The target is a Rieske domain-containing protein from Bacillaceae.

Target sequence: MIYSVCKTNDMKPGELKEIKVQGKRMVLCCTGESTFSAVSAICPHQAANLVDVKRLDGTIECLPNGQTGFVKCNEIIRCPRHGYEWDVNTGKALFQTDKLNIKSYKLEVEGEDVVIYM

Starting binder sequence: GNMSLEELRNETRKLRKKNDLKGADKLLRIVTKQAKENEDSDDAHEYFQVLQMTKRVVKEFYIKRANQ

Predicted complex (target, then binder):
């Protein structure tokens, strides 16, 4: 099934909002100009609600060239309770990666429509 | 060569006061390595908290540099 959840210009980069598709609570994330991701609204660590996050963020990483950098701008959702971080494009946790992943939903931008496949 | 959790906390606090970006990059690399090494240990959350504190300090330095 294909669900149209918003228009591309309904959200600005860094914004997120709760949506519900077929009874599943999700966080719709605007990661850039006309780029989007969707993940489960439920934090697996302590069942915290990720919809309480105000804005997408980035993270600091050590780069291969020996420098540090601020990366993944508008691609990180950070739990407000304990600070755990996930990449919204993959649902993968940045710490304890194999233990704390959240579900990522298939999403495409088709013209001006943001659609989720379920 | 690894530092203890208390040593990592202390170095992060000192780093914030010194406003030393090169020192911040170096410390972040150490904390990142040790947090990864300990992610399955009883101390995993403690290392995670130090990592987040260090990242916050490094982020503050980048913001200050961008505003100059």
């Amino acid at each position: 099934m294909i669900y149209s959840v918003c228009k591309t210009n309904d959200m600005k980069p860094g914004e997120l909002k709760e949506i519900k598709v077929q009874g599943k609570r999700m966080v719709l994330c605007c990661t850039g100009e006309s780029t989007f991701s969707a993940v489960s609204a439920i934090c697996p660590h302590q069942a915290a609600n990720l919809v309480d996050v105000k804005r997408l963020d980035g993270t600091i990483e050590c780069l291969p060239n020996g420098q540090t950098g601020f990366v993944k701008c508008n691609e990180i959702i950070r739990c407000p309770r304990h600070g755990y971080e996930w990449d919204v494009n993959t649902g993968k946790a940045l710490f304890q990666t194999d233990k704390l992943n959240i579900k990522s939903y298939k999403l495409e931008v088709e013209g001006e429509d943001v659609v989720i496949y379920m | 060569g690894n530092m203890s959790l208390e040593e990592l906390r202390n170095e992060t606090r000192k780093l914030r006061k010194k406003n030393d970006l090169k020192g911040a990059d170096k410390l972040l690399r150490i904390v990142t390595k040790q947090a990864k090494e300990n992610e399955d240990s009883d101390d995993a959350h403690e290392y995670f908290q130090v990592l987040q504190m260090t990242k916050r300090v490094v982020k503050e330095f980048y913001i200050k540099r961008a505003n100059q």

All structures and outcomes here are computed predictions, and none has been checked by experiment.

## Round 1: D25A and L28P

What happens when D25A and L28P are made together in the binder's second helix?

Result: The rank is about the same, so the starting sequence remains the working design. Ala25 gives up the aspartate's hydrogen bond to target Thr68, and Pro28 touches Thr68 but loses the leucine's contact with target Cys62. Binder Thr32 now meets Cys62, which may partly compensate.

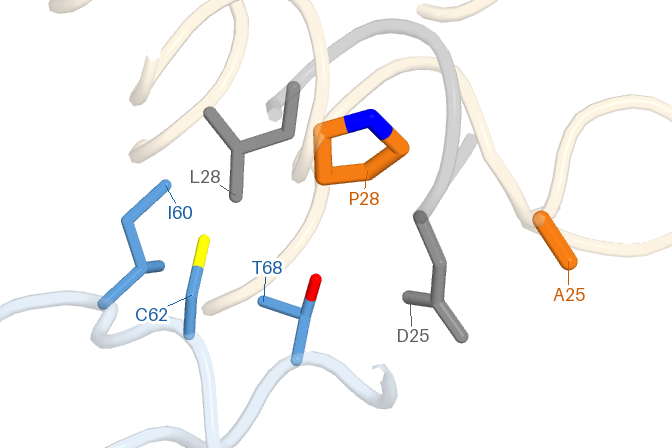
D25A and L28P near target Ile60, Cys62 and Thr68, with old side chains gray, new ones orange and target residues blue. These views use one predicted model apiece and draw its polar contacts as dashes; only those that persist from model to model count as bonds in the text.

## Round 2: R29D and A44E

How does the binder respond to R29D in helix 2 with A44E in helix 3?

Result: It ranks lower and cannot be placed reliably on the target. Arg29 lay against target Cys62 and hydrogen-bonded to the Gly66 backbone, while Ala44 touched target Phe95. Aspartate lacks arginine's reach and donor groups, and glutamate may bring charge to a nonpolar contact, so either could be responsible.

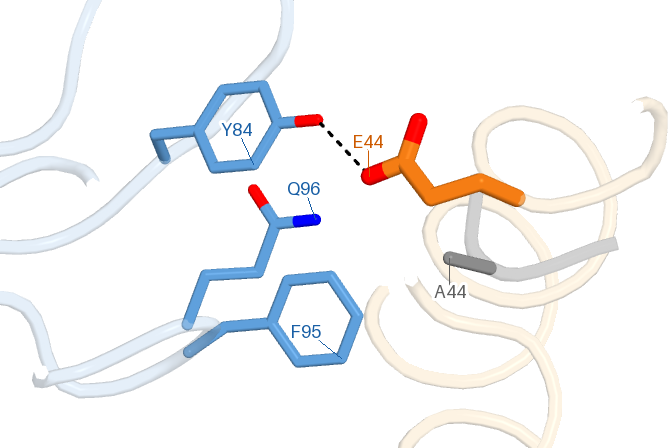
A44E beside target Tyr84, Phe95 and Gln96.

## Round 3: R29Y and F48W

What do the aromatic substitutions R29Y, in helix 2, and F48W, in helix 3, do together?

Result: The pair ranks lower, with no dependable binding geometry. Phe48 rested against target Gly83, Tyr84 and Phe95, where tryptophan may be too large. Tyrosine may also fit poorly where flexible Arg29 met target Cys62 and Gly66. The effects cannot be separated.

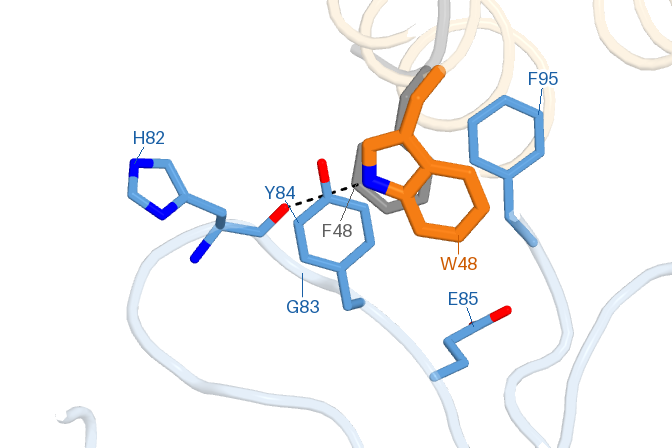
F48W among target His82, Gly83, Tyr84, Glu85 and Phe95.

## Round 4: A35M and K59F

Where does A35M in helix 2, combined with K59F in helix 3, leave the design?

Result: It ranks lower, and its placement is uncertain. Ala35 only grazed target Phe95. Lys59 lay along target Ile60 and Phe70 and formed a salt bridge with Asp57, which phenylalanine cannot do. Losing that charge and crowding position 35 are both plausible causes.

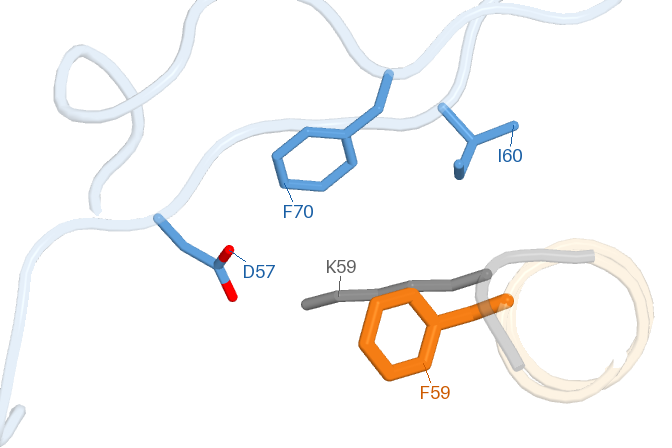
K59F near target Asp57, Ile60 and Phe70.

## Round 5: R29M

What is the effect of R29M alone?

Result: The rank holds roughly steady, and Arg29 stays. Methionine loses the hydrogen bond to the target's Gly66 backbone but keeps contact with Cys62 and Gly66 and adds Gln67. This suggests that a long, flexible chain can serve here without a charge.

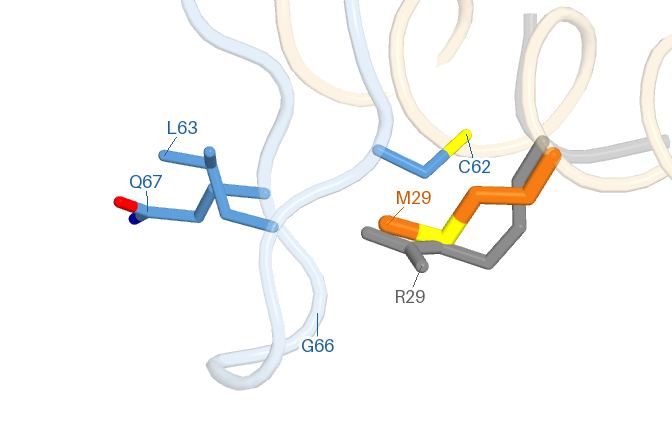
R29M beside target Cys62, Leu63, Gly66 and Gln67.

## Round 6: E39D and F48P

How do E39D, in the loop before helix 3, and F48P fare together?

Result: This variant ranks lower, and the model cannot settle how it sits. Glu39 touched target Phe95 and hydrogen-bonded with Gln96, and aspartate has less reach. Proline removes the ring that met target Tyr84 and Phe95 and may distort helix 3, but neither mutation is tested alone.

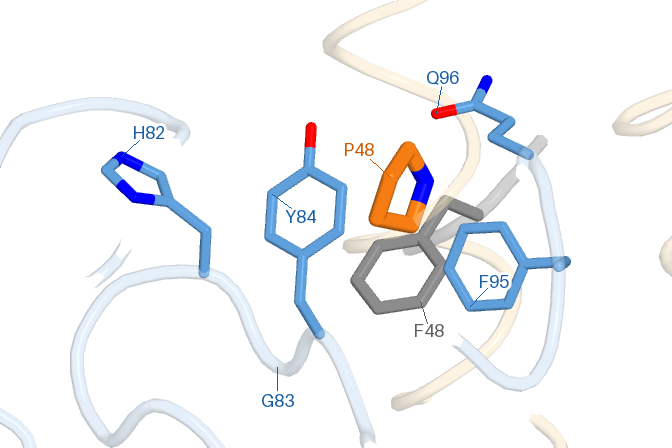
F48P near target His82, Gly83, Tyr84, Phe95 and Gln96.

## Round 7: L28D

What follows from introducing an acid into helix 2 with L28D?

Result: The design ranks lower, without a trustworthy position on the target. Leu28 nestled against target Cys62 and Thr68. Since nonpolar proline was tolerated here in round 1, alongside D25A, the likely problem is burying a charge.

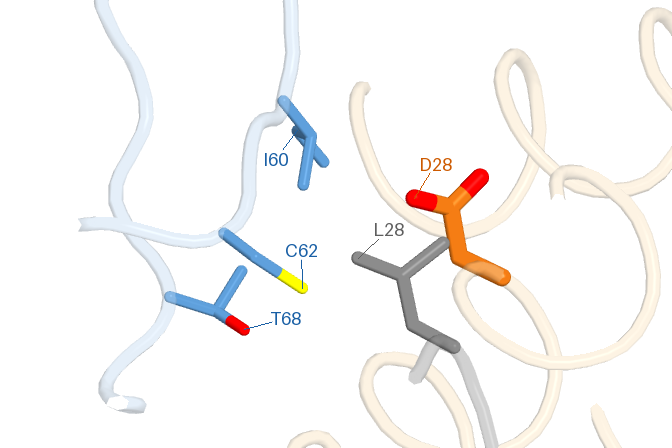
L28D facing target Ile60, Cys62 and Thr68.

## Round 8: K59R

Does exchanging one basic residue for another, K59R, matter?

Result: It ranks higher and becomes the working design. Like lysine, arginine forms a salt bridge with target Asp57 and lies against Ile60 and Phe70. Its broad, flat guanidinium group may suit these partners better, despite approaching the like-charged target Arg78.

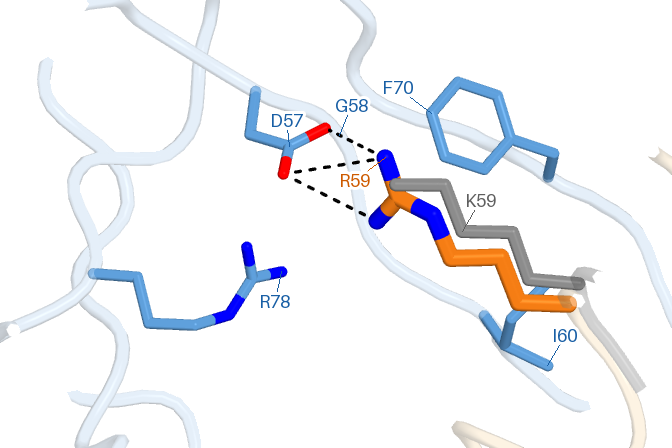
K59R among target Asp57, Gly58, Ile60, Phe70 and Arg78.

## Round 9: H45M

What does H45M in the binder's third helix change?

Result: The rank is essentially unchanged, and the mutation is not kept. Methionine trades the histidine's hydrogen bond to target Tyr84 for nonpolar contact with the same residue, so that bond appears replaceable.

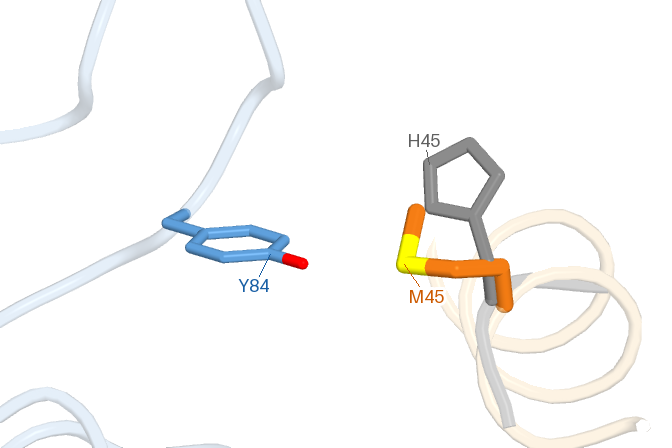
H45M next to target Tyr84.

## Round 10: A35M and F48L

How does A35M perform when paired with F48L?

Result: The combination ranks lower and yields no reliable complex. Leucine offers less surface than Phe48 to target Gly83, Tyr84 and Phe95, while methionine adds bulk where Ala35 skimmed Phe95. Round 4 also contained A35M and ended similarly, which casts suspicion on it without isolating it.

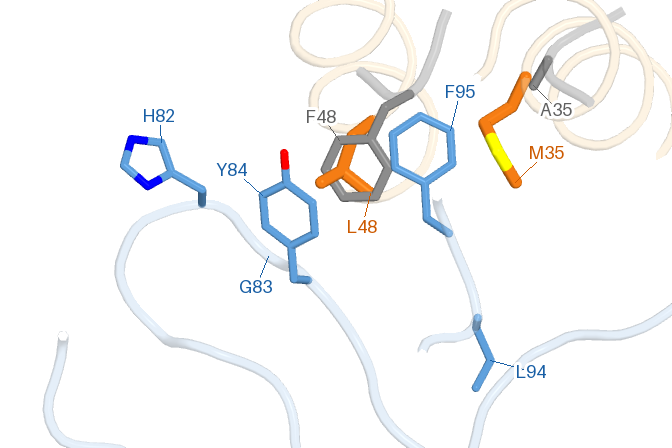
F48L and A35M near target His82, Gly83, Tyr84, Leu94 and Phe95.

## Round 11: D25E

What comes of lengthening an acidic side chain in helix 2 with D25E?

Result: The variant ranks higher, so Glu25 joins Arg59 in the working design. Both acids touch target Gln67 and Thr68 and hydrogen-bond to Thr68's side chain and backbone, while binder Leu28 now loses touch with Thr68. The contacts do not explain the gain, though extra length may ease the bonding geometry.

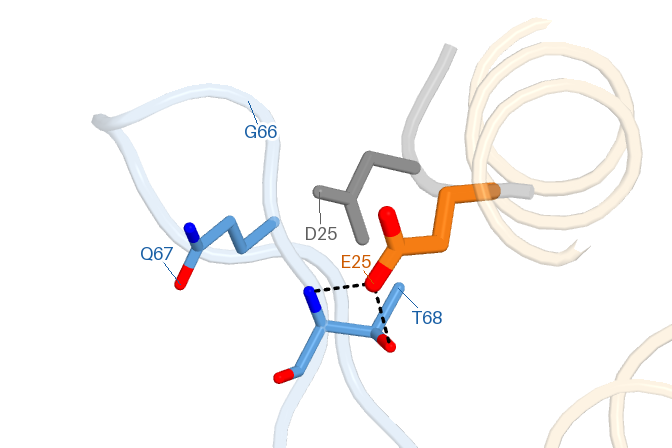
D25E beside target Gly66, Gln67 and Thr68.

## Round 12: E25W

What if the same position becomes aromatic, through E25W?

Result: The design ranks far lower. Tryptophan still touches target Gln67 and hydrogen-bonds to Thr68, but the bond to the Thr68 backbone disappears, and binder Arg29 stops resting on target Gly66. The bulky ring probably fits this strand poorly.

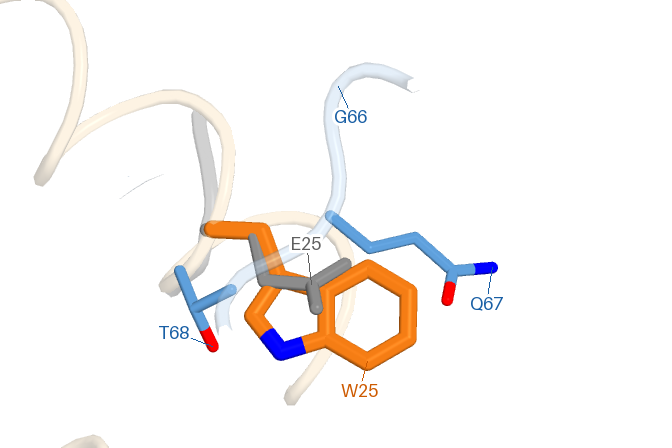
E25W beside target Gly66, Gln67 and Thr68.

## Round 13: E39K

How does the binder's loop take the charge reversal E39K?

Result: Lysine ranks lower than glutamate. It keeps the contact with target Phe95 and the hydrogen bond from its own backbone to Gln96, but loses the bond to Gln96's backbone. That bond probably depends on the carboxylate as an acceptor.

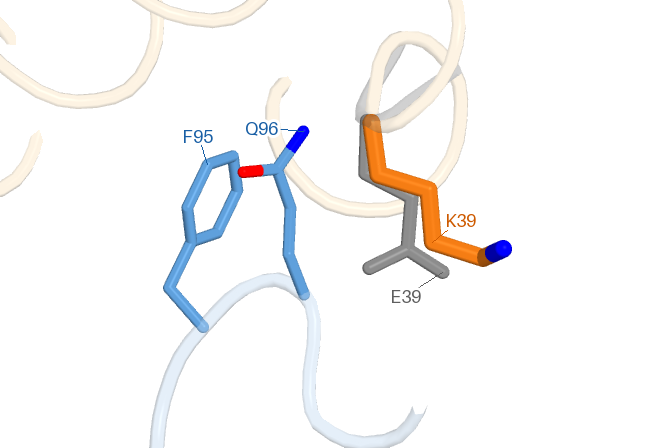
E39K near target Phe95 and Gln96.

## Round 14: E25S

What does a small polar residue, introduced by E25S, do in helix 2?

Result: It ranks lower, and Glu25 stays. Serine still hydrogen-bonds to target Thr68 but loses the backbone bond and the contact with Gln67. It seems too short to do everything glutamate does.

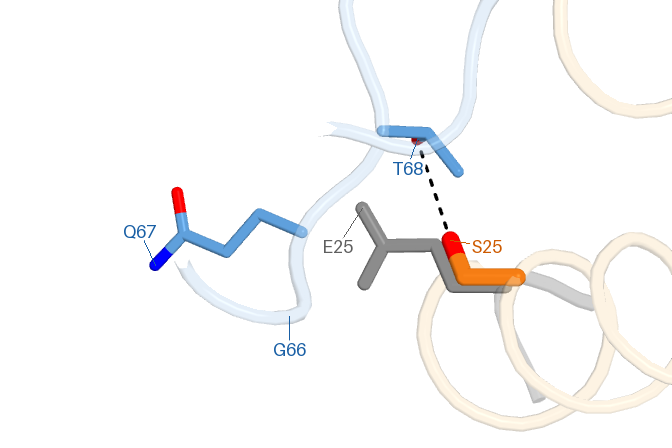
E25S beside target Gly66, Gln67 and Thr68.

## Round 15: D40N and H45F

What is the joint effect of D40N in the loop and H45F in helix 3?

Result: Together they rank higher, and both enter the working design. Asn40 gives up the salt bridge with target Lys99 and now only brushes it. Phe45 lies against target His82 and Tyr84, as histidine did, without the hydrogen bond to Tyr84. A less polar ring may suit those aromatic neighbours, but the credit cannot be assigned to either mutation.

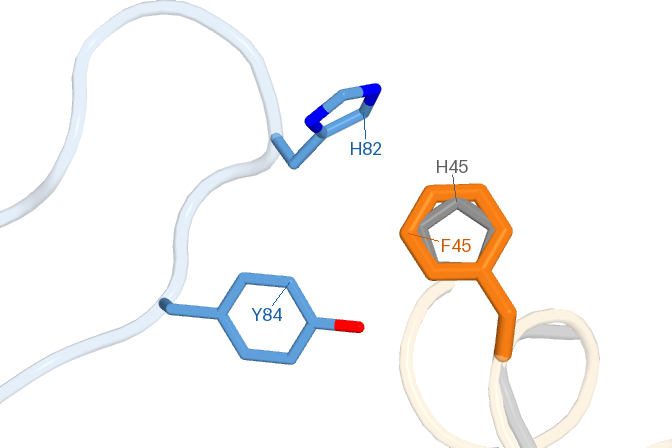
H45F against target His82 and Tyr84.

## Round 16: F48K

How does a positive charge in helix 3, from F48K, affect the design?

Result: It ranks far lower. Lysine still touches target Tyr84 and Phe95 and gains a hydrogen bond to the His82 backbone, but loses contact with Gly83. Binder Asn40 also gains a bond to target Lys99. These bonds presumably cannot repay the cost of putting a charge in a largely nonpolar patch.

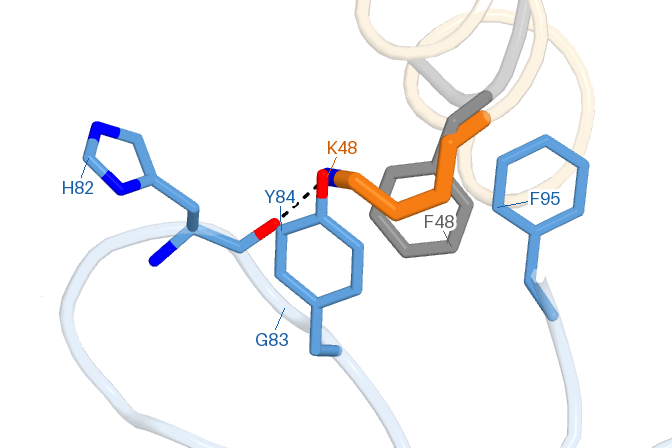
F48K among target His82, Gly83, Tyr84 and Phe95.

## Round 17: E25S and R59K

What happens when E25S accompanies the reversion R59K?

Result: The pair ranks far lower. Ser25 again lacks the hydrogen bond to the target's Thr68 backbone, while Lys59 keeps the arginine's contacts with target Asp57, Ile60 and Phe70. Serine and lysine each ranked below the current residue in single comparisons, so both probably contribute.

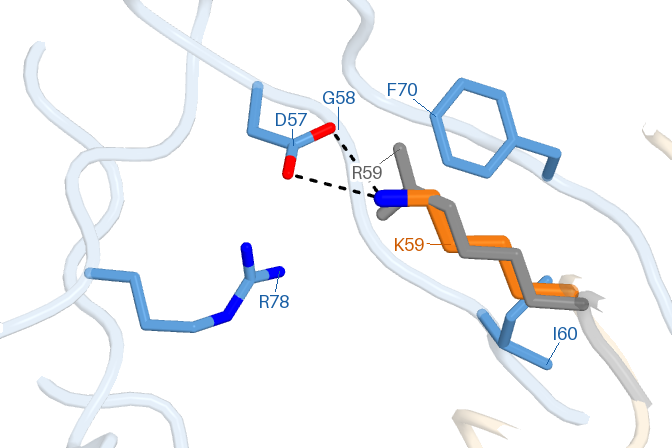
R59K among target Asp57, Gly58, Ile60, Phe70 and Arg78.

## Round 18: F48L and Y62R

How do F48L and Y62R, both in helix 3, work together?

Result: This variant ranks higher, and both mutations are kept. Leu48 holds on to target Tyr84 and Phe95 but leaves Gly83. Arg62 preserves the tyrosine's hydrogen bonds to target Thr68 and its contact with Gly69, but no longer rests on Ile60 or Thr68.

Elsewhere, binder Gln49 gains a hydrogen bond to the target's His82 backbone, Gln52 meets target Glu85, and Val58 meets target Thr68. The helix may be settling differently, though neither mutation can be credited alone. Leucine is evidently acceptable at 48 in this setting, which strengthens the suspicion about A35M.

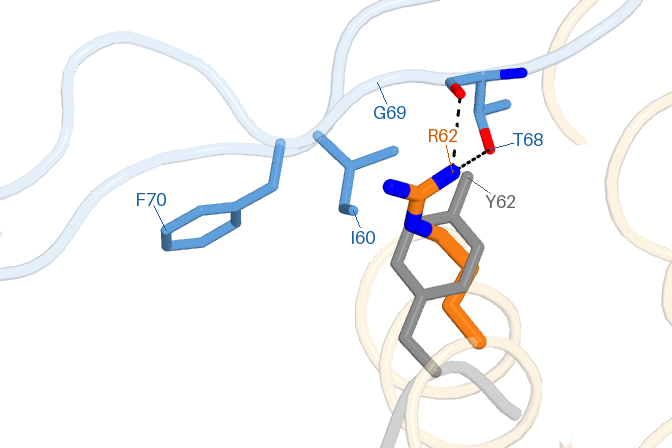
Y62R near target Ile60, Thr68, Gly69 and Phe70.

## What the target wants

The best design carries D25E, D40N, H45F, F48L, K59R and Y62R. It ranks far higher than the start, and its interface is predicted with confidence.

Final binder sequence: GNMSLEELRNETRKLRKKNDLKGAEKLLRIVTKQAKENENSDDAFEYLQVLQMTKRVVREFRIKRANQ

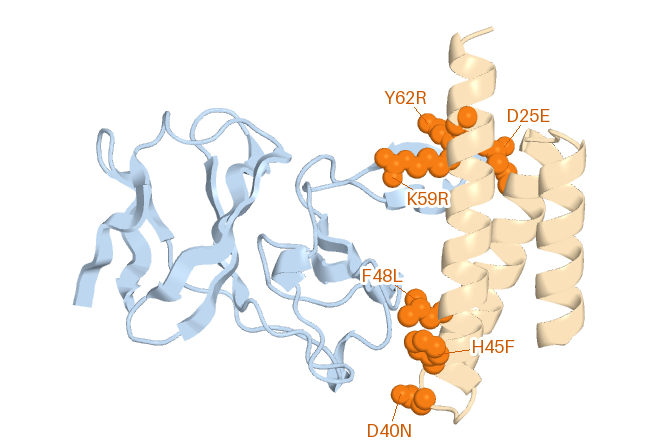
The final complex, with the target pale blue, the binder pale orange and the side chains that differ from the start as orange spheres.

Along the target's strands, the predictions favor polar side chains long enough to hydrogen-bond with both the side chain and backbone of Thr68, as binder Glu25 and Arg62 do. Target Cys62 suits a nonpolar residue at binder position 28 and a long, flexible one at 29. Binder Lys55 and Arg59 lie over target Ile60 and form salt bridges with Glu85 and Asp57 respectively, with arginine preferred to lysine at 59.

Around target Tyr84 and Phe95, the predictions favor nonpolar side chains, represented by binder Ala44, Phe45 and Leu48. Polar contacts border that patch, with binder Glu39 bonding to target Gln96, and binder Gln49 and Gln52 bonding to the target backbone at His82 and Gly83.

In the binder, the predictions argue against aspartate at 28, lysine at 39 or 48, and tryptophan or serine at 25. Methionine at 35, glutamate at 44, aspartate or tyrosine at 29, aspartate at 39, tryptophan or proline at 48 and phenylalanine at 59 also look risky, though each appears only in paired mutations.